# Design review: a nanobody against oyster lysozyme 2

The nanobody covered a largely helical surface of lysozyme 2 from the eastern oyster, Crassostrea virginica. One helix offered a threonine and an aspartate for hydrogen bonding, another presented histidine and tyrosine rings, and loops bordered the site. All structures and binding effects described here were predicted computationally, with no experimental measurement.

Target: SISDQCLRCICEVESGCRAIGCHWDVYSNSCGYFQIKQGYWTDCGSPGHSMESCADNYNCASGCVRSYMDHYIKYNGCADTCESYARMHNGGPNGCKSSHHHATDNYWRLVQAKGCS

Starting nanobody: EVQLVESGGGVVQPGGSLRLSCAASGFTLSRFTMYWYRQAAGIERELIAYINLGGKTYYVDSVKGRFTISRDNSENTMYLQMNSLRAEDTGLYYCARLNLDAPKGTGLDLDDFHWGQGTLVTVSS

In silico complex, binder last:
């Protein structure tokens, strides 16, 4: 499972761990503490009243991230590490696979800089 | 390889019913959120419904109460039951699954899906 420490590091990279609302980011809005998109929210079980309100509520948003990660880590073959979860957050469910590291390396370095390993 | 095959389309009178099927191969359907889209002539594909990992369903207002998603995990197949069909429901119907490479999840951009070939529904007036 993704640790609380890892969630904090990703949160810091995405929003400074703040409820920053929605911002247009490549074809759609990214919202809240973890800057998630609509499809992420559907994959985590559509918690809360809306994607926008869930994303701006830390407990709802972090629960969504945990559900997303717990689901996909079972099947993608990646190690249960913060590196895997950070790469998945940035690059999708396959983002942690070695074939995709080149696309997610910069993001992982940003997460590491927040104190995660 | 992910494959989706829609079937069950046809010609039906207004007020009629059809049941569409979406047979999946190369993945376990119940492990993913599954979507139904439709495309009328000259219009971009539009989302009409989805069923998420926990079985929670969503329908756009224009089909709510008339359309029902279900799935049969033993057959790896999703269904769309369409009742009280209207002329406006005419179009090509697609089932879809999200691509696993979408950063931060997807905003449901059409390029972020695996698609079937579609099945044609014609509601004749």
């Amino acid at each position: 499972s993704i640790s609380d420490q890892c969630l904090r590091c990703i949160c810091e990279v995405e929003s400074g761990c703040r409820a920053i609302g929605c911002h247009w980011d490549v074809y759609s809005n990214s919202c809240g503490y973890f800057q998630i998109k609509q499809g992420y929210w559907t994959d985590c079980g559509s918690p809360g009243h809306s994607m926008e309100s869930c994303a701006d509520n830390y407990n709802c948003a972090s629960g969504c991230v945990r559900s997303y990660m717990d689901h996909y880590i079972k099947y993608n073959g990646c190690a249960d590490t913060c590196e895997s979860y950070a790469r998945m957050h940035n690059g999708g469910p396959n983002g942690c696979k070695s074939s995709h590291h080149h696309a997610t390396d910069n993001y992982w370095r940003l997460v590491q800089a927040k104190g995660c390993s | 390889e992910v494959q989706l095959v829609e079937s069950g389309g046809g010609v039906v009178q207004p007020g009629g019913s059809l049941r569409l099927s979406c047979a999946a191969s190369g993945f376990t359907l119940s492990r993913f959120t599954m979507y139904w889209y439709r495309q009328a002539a000259g219009i971009e594909r539009e989302l009409i419904a989805y069923i998420n990992l926990g079985g929670k369903t969503y329908y756009v207002d224009s089909v709510k109460g008339r359309f029902t998603i279900s799935r049969d995990n033993s057959e790896n197949t999703m269904y769309l039951q369409m009742n009280s069909l209207r002329a406006e429901d005419t179009g090509l119907y697609y089932c879809a699954r999200l691509n696993l490479d979408a950063p931060k999840g997807t905003g449901l951009d059409l390029d972020d899906f695996h698609w079937g070939q579609g099945t044609l529904v014609t509601v004749s007036s």

Numbering is sequential along each chain, and residues belong to the binder unless marked as the target's. Initially, Thr33 and Tyr35 in CDR1 hydrogen-bonded to target Asp43 and Thr42, respectively. CDR2 lay against the same stretch, while CDR3 reached target Tyr27, Gly39 and Pro93. Each step changed the working design, meaning the best so far.

## Step 1: Arginine 31 to alanine, lysine 104 to alanine, glycine 105 to lysine, aspartate 112 to tyrosine

Predicted affinity hardly moved, and the changes were dropped. Lys105 formed a salt bridge with target Glu14, but Ala31 lost the arginine's contact with target Tyr75, and Tyr35 lost its hydrogen bond. These effects may have cancelled.

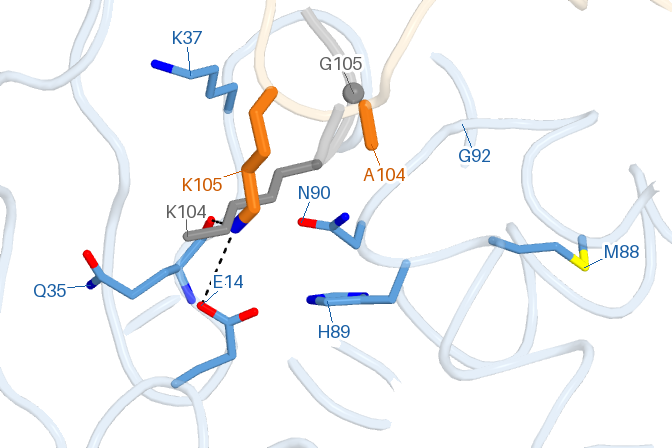
Lysine 104 to alanine and glycine 105 to lysine near target Glu14, Gln35 and Asn90, with old side chains gray, new ones orange and target residues blue. In every panel, a dashed line is a polar contact in that particular model; the text counts only contacts that most of the models share.

## Step 2: Lysine 104 to alanine

Alone, this change left predicted affinity about level and was not kept. The lysine had only grazed the target, whereas alanine settled against target Asn90 and Gly91, adding a hydrogen bond between backbones without evident benefit.

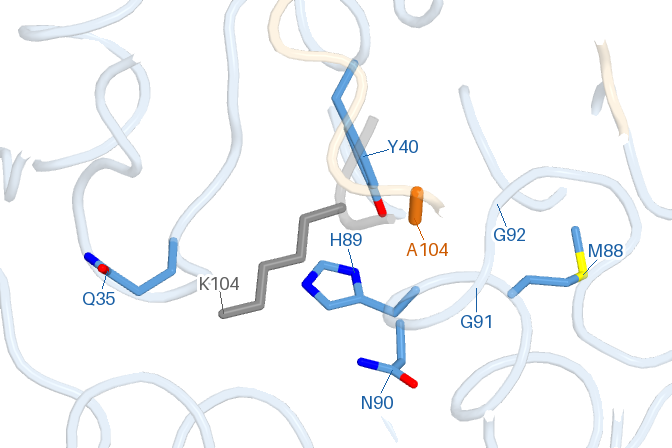
Lysine 104 to alanine, beside target Asn90 and Gly91.

## Step 3: Arginine 31 to leucine, leucine 53 to phenylalanine, glycine 105 to tyrosine, aspartate 109 to arginine

A slight predicted gain made this the working design. Where glycine had made no lasting contact, Tyr105 nestled among target Gly39, Tyr40, Tyr68 and Pro93 and hydrogen-bonded to target Asp43. Phe53 kept the leucine's contacts and added target Tyr72, while Leu31 and Arg109 retained their predecessors' partners. The new rings may have buried more surface, though no single change can be credited.

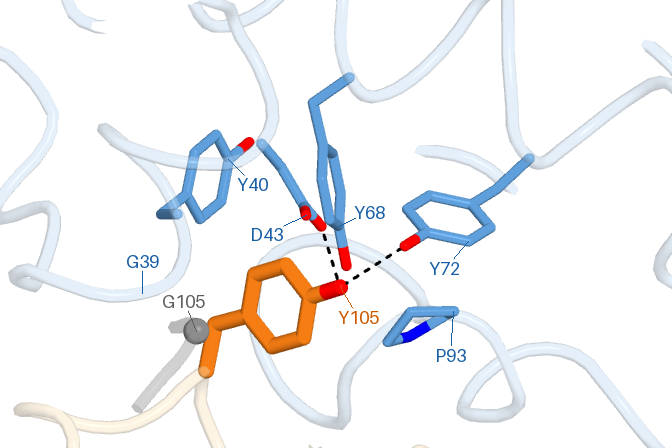
Glycine 105 to tyrosine, among target Tyr40, Asp43, Tyr68 and Pro93.

## Step 4: Phenylalanine 53 to arginine, tyrosine 105 to phenylalanine, arginine 109 to histidine, aspartate 112 to glycine

With no clear predicted gain or loss, the working design stood. Arg53 exchanged contact with target Tyr72 for a salt bridge to target Asp43. Phe105 preserved the ring's packing but, lacking a hydroxyl, lost its hydrogen bond to that aspartate. One polar contact may have replaced another.

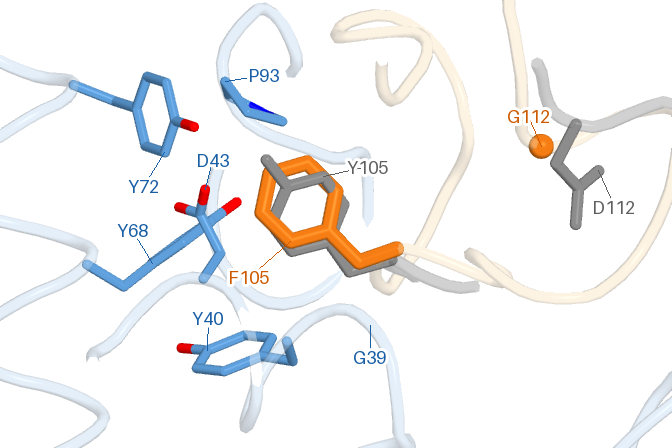
Tyrosine 105 to phenylalanine and aspartate 112 to glycine, with target Asp43, Tyr68 and Tyr72.

## Step 5: Tyrosine 105, threonine 106 and arginine 109 to tryptophan

Predicted affinity decreased sharply, and the set was rejected. These CDR3 residues had contacted the target around Gly39 and Tyr27. Three bulky indoles may have crowded that surface, but the new pose was too uncertain to interpret.

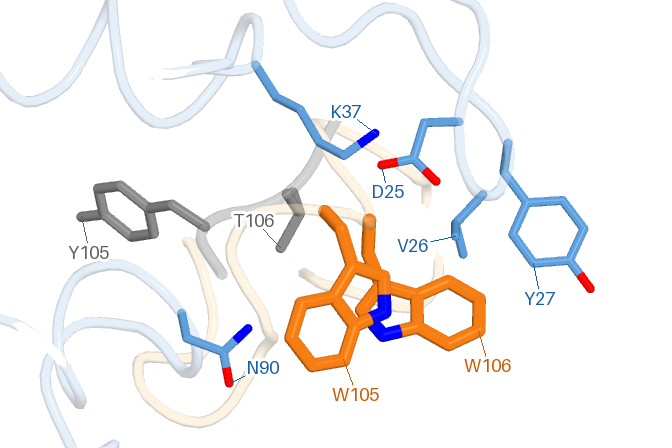
Tyrosine 105 and threonine 106 to tryptophan near target Val26, Tyr27 and Lys37, with the old binder overlaid on the new pose.

## Step 6: Phenylalanine 32 to isoleucine, threonine 33 to arginine, tyrosine 35 to glutamine, phenylalanine 53 to threonine

A large predicted loss ruled this set out. It replaced both CDR1 partners of target Thr42 and Asp43, along with two rings that had rested on target Tyr72. Losing these together was a plausible cause, although no reliable pose emerged.

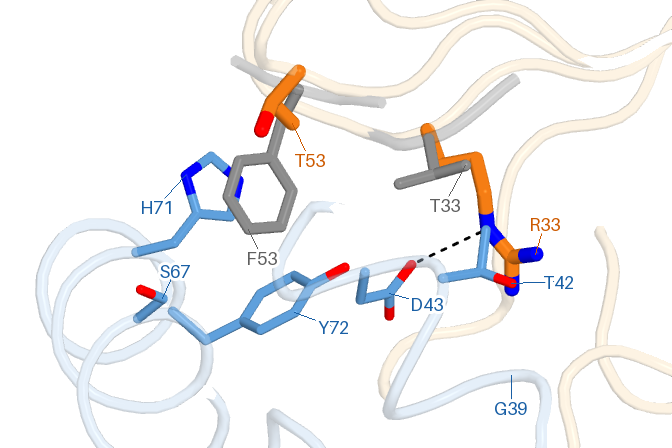
Phenylalanine 53 to threonine and threonine 33 to arginine, with target Thr42, Asp43 and Tyr72.

## Step 7: Threonine 33 to serine, glycine 54 to lysine, lysine 104 to alanine, aspartate 112 to tyrosine

Predicted affinity decreased, so nothing was carried forward. Ser33 preserved the hydrogen bond to target Asp43, and Lys54 gained one to target Ser67. However, the pose shifted, and alanine removed the salt bridges that Lys104 made in this working design to target Glu14 and Asp25. Either could have contributed.

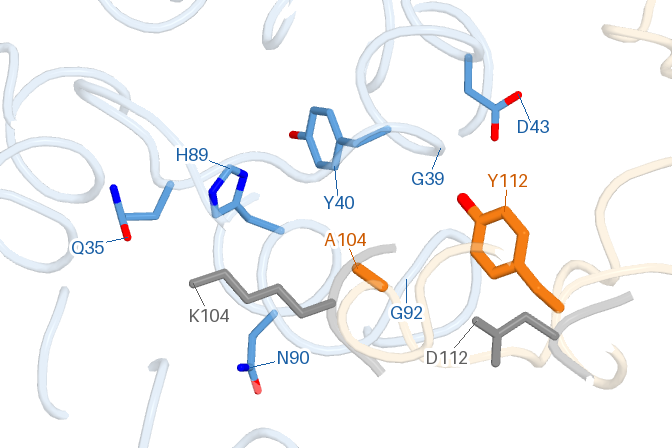
Lysine 104 to alanine and aspartate 112 to tyrosine, near target Gly39, His89 and Asn90.

## Step 8: Tyrosine 35 to leucine, phenylalanine 53 to histidine, leucine 98 to lysine

These changes brought a steep predicted loss and were discarded. Leu35 could not reproduce the tyrosine's hydrogen bond to target Thr42, His53 made a packing ring more polar, and Lys98 put charge at a position close to target Gly39. Without a dependable pose, these explanations remained tentative.

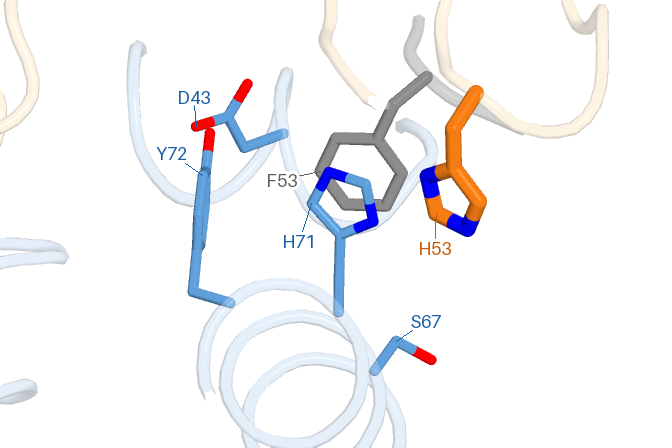
Phenylalanine 53 to histidine, beside target Asp43, His71 and Tyr72.

## Step 9: Leucine 31 to isoleucine

Predicted affinity increased, and Ile31 joined the working design. Both isomers lay against target Tyr75 and hydrogen-bonded through their backbone to target His71, so the contacts did not explain the result. Branching closer to the backbone may have improved the fit or steadied CDR1.

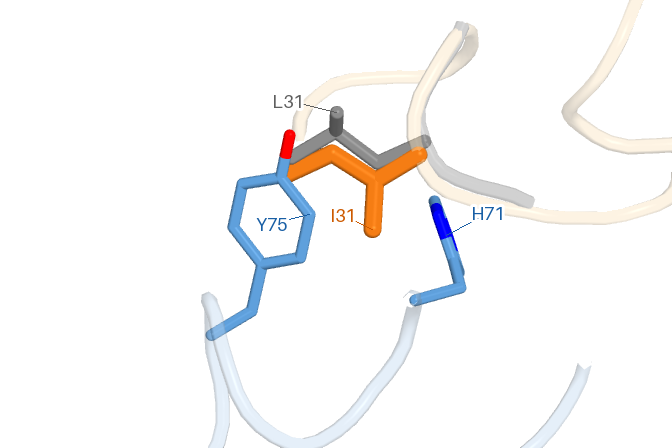
Leucine 31 to isoleucine, beside target His71 and Tyr75.

## Step 10: Isoleucine 31 to tyrosine, phenylalanine 53 to arginine, arginine 109 to aspartate

Predicted affinity was essentially unchanged, and the working design stayed. Tyr31 lost contact with target Tyr75, and Asp109 only brushed target Tyr27. Arg53 again paired with target Asp43 and hydrogen-bonded to target His71, perhaps compensating.

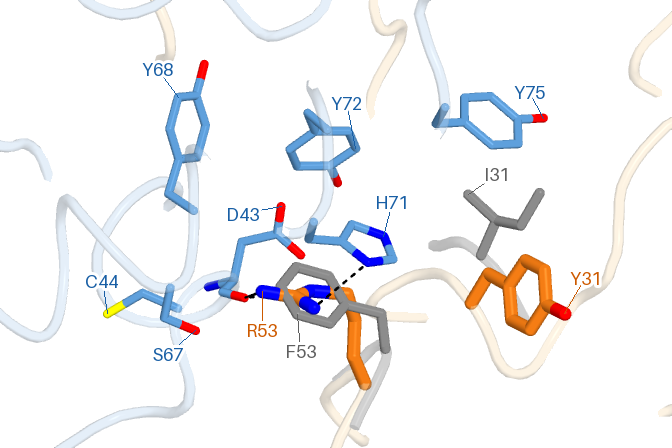
Phenylalanine 53 to arginine and isoleucine 31 to tyrosine, with target Asp43, His71 and Tyr75.

## Step 11: Isoleucine 31 to tyrosine, leucine 100 to proline, tyrosine 105 to alanine

The predicted effect was roughly neutral, and the set was not adopted. Ala105 gave up all the tyrosine's contacts, while Pro100 engaged target Pro93 and Asn94 more closely than leucine had. Either other contacts compensated, or Tyr105 mattered less than its packing suggested.

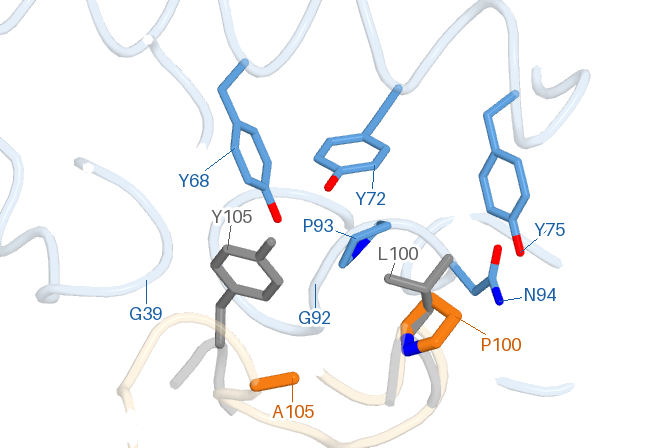
Tyrosine 105 to alanine and leucine 100 to proline, near target Tyr68, Pro93 and Asn94.

## Step 12: Tyrosine 58 to asparagine, lysine 104 to histidine, arginine 109 to isoleucine

Predicted affinity increased slightly, and all three changes were kept. His104 rested on target Val26, whereas the lysine had skimmed target Asn90. Ile109 maintained contact with target Tyr27, and Asn58 came just within reach of target Ser46. Less charged side chains may have suited the exposed valine and tyrosine, but the changes were not tested separately.

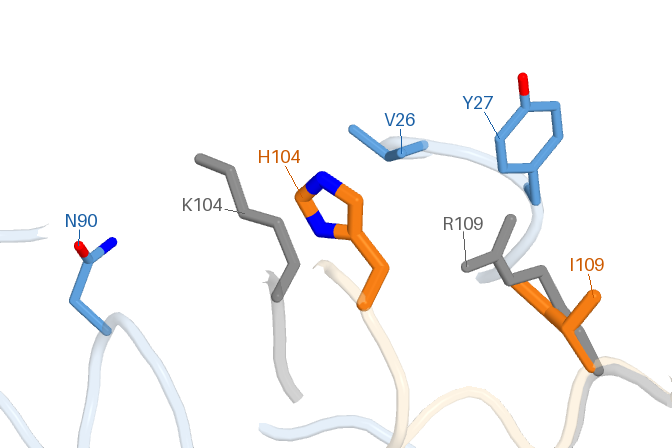
Lysine 104 to histidine and arginine 109 to isoleucine, beside target Val26 and Tyr27.

## Step 13: Glycine 54 to lysine, histidine 104 to alanine, isoleucine 109 to arginine, aspartate 112 to tyrosine

The predicted loss was large, leaving the working design in place. Lys54 again reached target Ser67, but Ala104 let go of target Val26. Asp101 and Thr106 also lost hydrogen bonds to target His100 and Gly39. Lys54 and Tyr112 had both appeared in step 7, casting suspicion on the pair without isolating either.

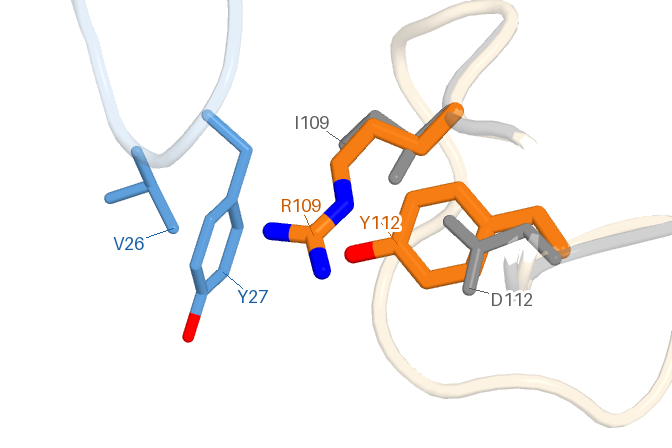
Isoleucine 109 to arginine and aspartate 112 to tyrosine, near target Val26 and Tyr27.

## Step 14: Threonine 33 to serine, phenylalanine 53 to arginine, histidine 104 to alanine, isoleucine 109 to asparagine

This combination decreased predicted affinity and was set aside. Ser33 still bonded to target Asp43, but Arg53 formed hydrogen bonds without its earlier salt bridge. The changed residues lost packing against target Val26 and Tyr72 and most contact with target Tyr27, which the new polar contacts apparently did not repay.

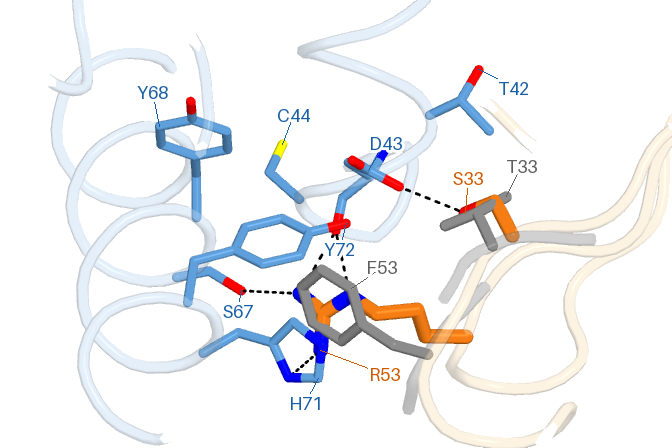
Phenylalanine 53 to arginine and threonine 33 to serine, with target Asp43, Ser67 and His71.

## Step 15: Asparagine 58 to tyrosine, histidine 104 to lysine, tyrosine 105 to serine, isoleucine 109 to asparagine

A predicted loss followed, and none of these was retained. In the working design Tyr105 by then lay against target Gly92 and Pro93, which serine scarcely reached. Lys104 and Asn109 still met target Val26 and Tyr27, so reduced nonpolar contact was only a possible explanation.

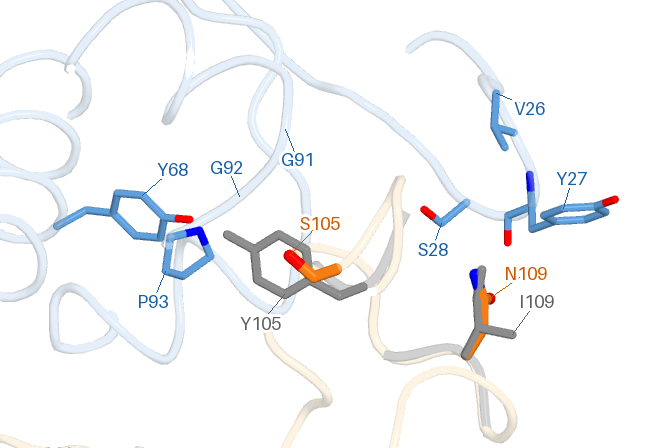
Tyrosine 105 to serine and isoleucine 109 to asparagine, with target Tyr27, Gly92 and Pro93.

## Step 16: Threonine 33 to tyrosine, asparagine 52 to tyrosine, phenylalanine 53 to serine, tyrosine 105 to isoleucine

Predicted affinity decreased greatly, and the changes were rejected. Thr33 and Asn52 had hydrogen-bonded to the side chain and backbone of target Asp43, with Phe53 alongside. Two tyrosines may not have fitted there, though the binder could not be placed with confidence.

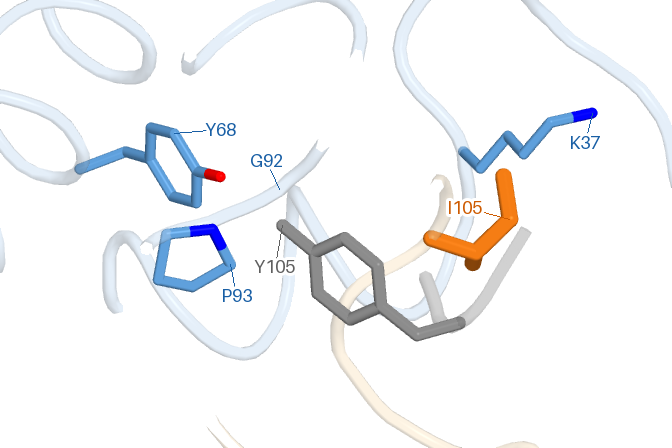
Tyrosine 105 to isoleucine, near target Tyr68, Gly92 and Pro93.

## The final design and what the predictions favored

The best design came from step 12: EVQLVESGGGVVQPGGSLRLSCAASGFTLSIFTMYWYRQAAGIERELIAYINFGGKTNYVDSVKGRFTISRDNSENTMYLQMNSLRAEDTGLYYCARLNLDAPHYTGLILDDFHWGQGTLVTVSS

It differed from the start at Ile31, Phe53, Asn58, His104, Tyr105 and Ile109. The overall predicted gain was large, and the interface was modelled with moderate confidence.

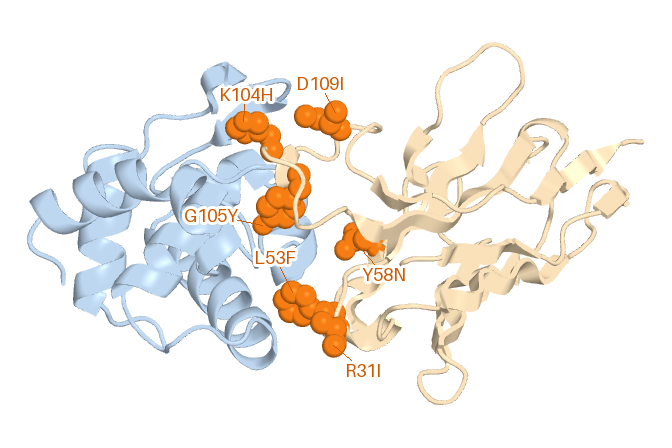
The final complex, with the target pale blue, the binder pale orange and side chains that differ from the start as orange spheres.

The predictions favored preserving a polar core, with compact Thr33 and Asn52 at target Asp43, and Tyr35 and Tyr50 at target Thr42. In CDR3, Thr106 and Leu108 covered target Gly39, and Asp101 hydrogen-bonded to target Asn94 and His100.

Around that core, they favored nonpolar or aromatic packing. Isoleucine at 31, against target Tyr75, had the clearest support. Phe53 at target His71 and Tyr72, His104 at target Val26, Tyr105 at target Pro93 and Ile109 at target Tyr27 were favored only in combination. Arginine at 53 and phenylalanine or alanine at 105 were tolerated in some sets.

The predictions disfavored sets that replaced Tyr35, enlarged Thr33, loaded CDR3 with tryptophans or combined Lys54 with Tyr112. A new hydrogen bond or salt bridge was, by itself, a poor guide to predicted gain.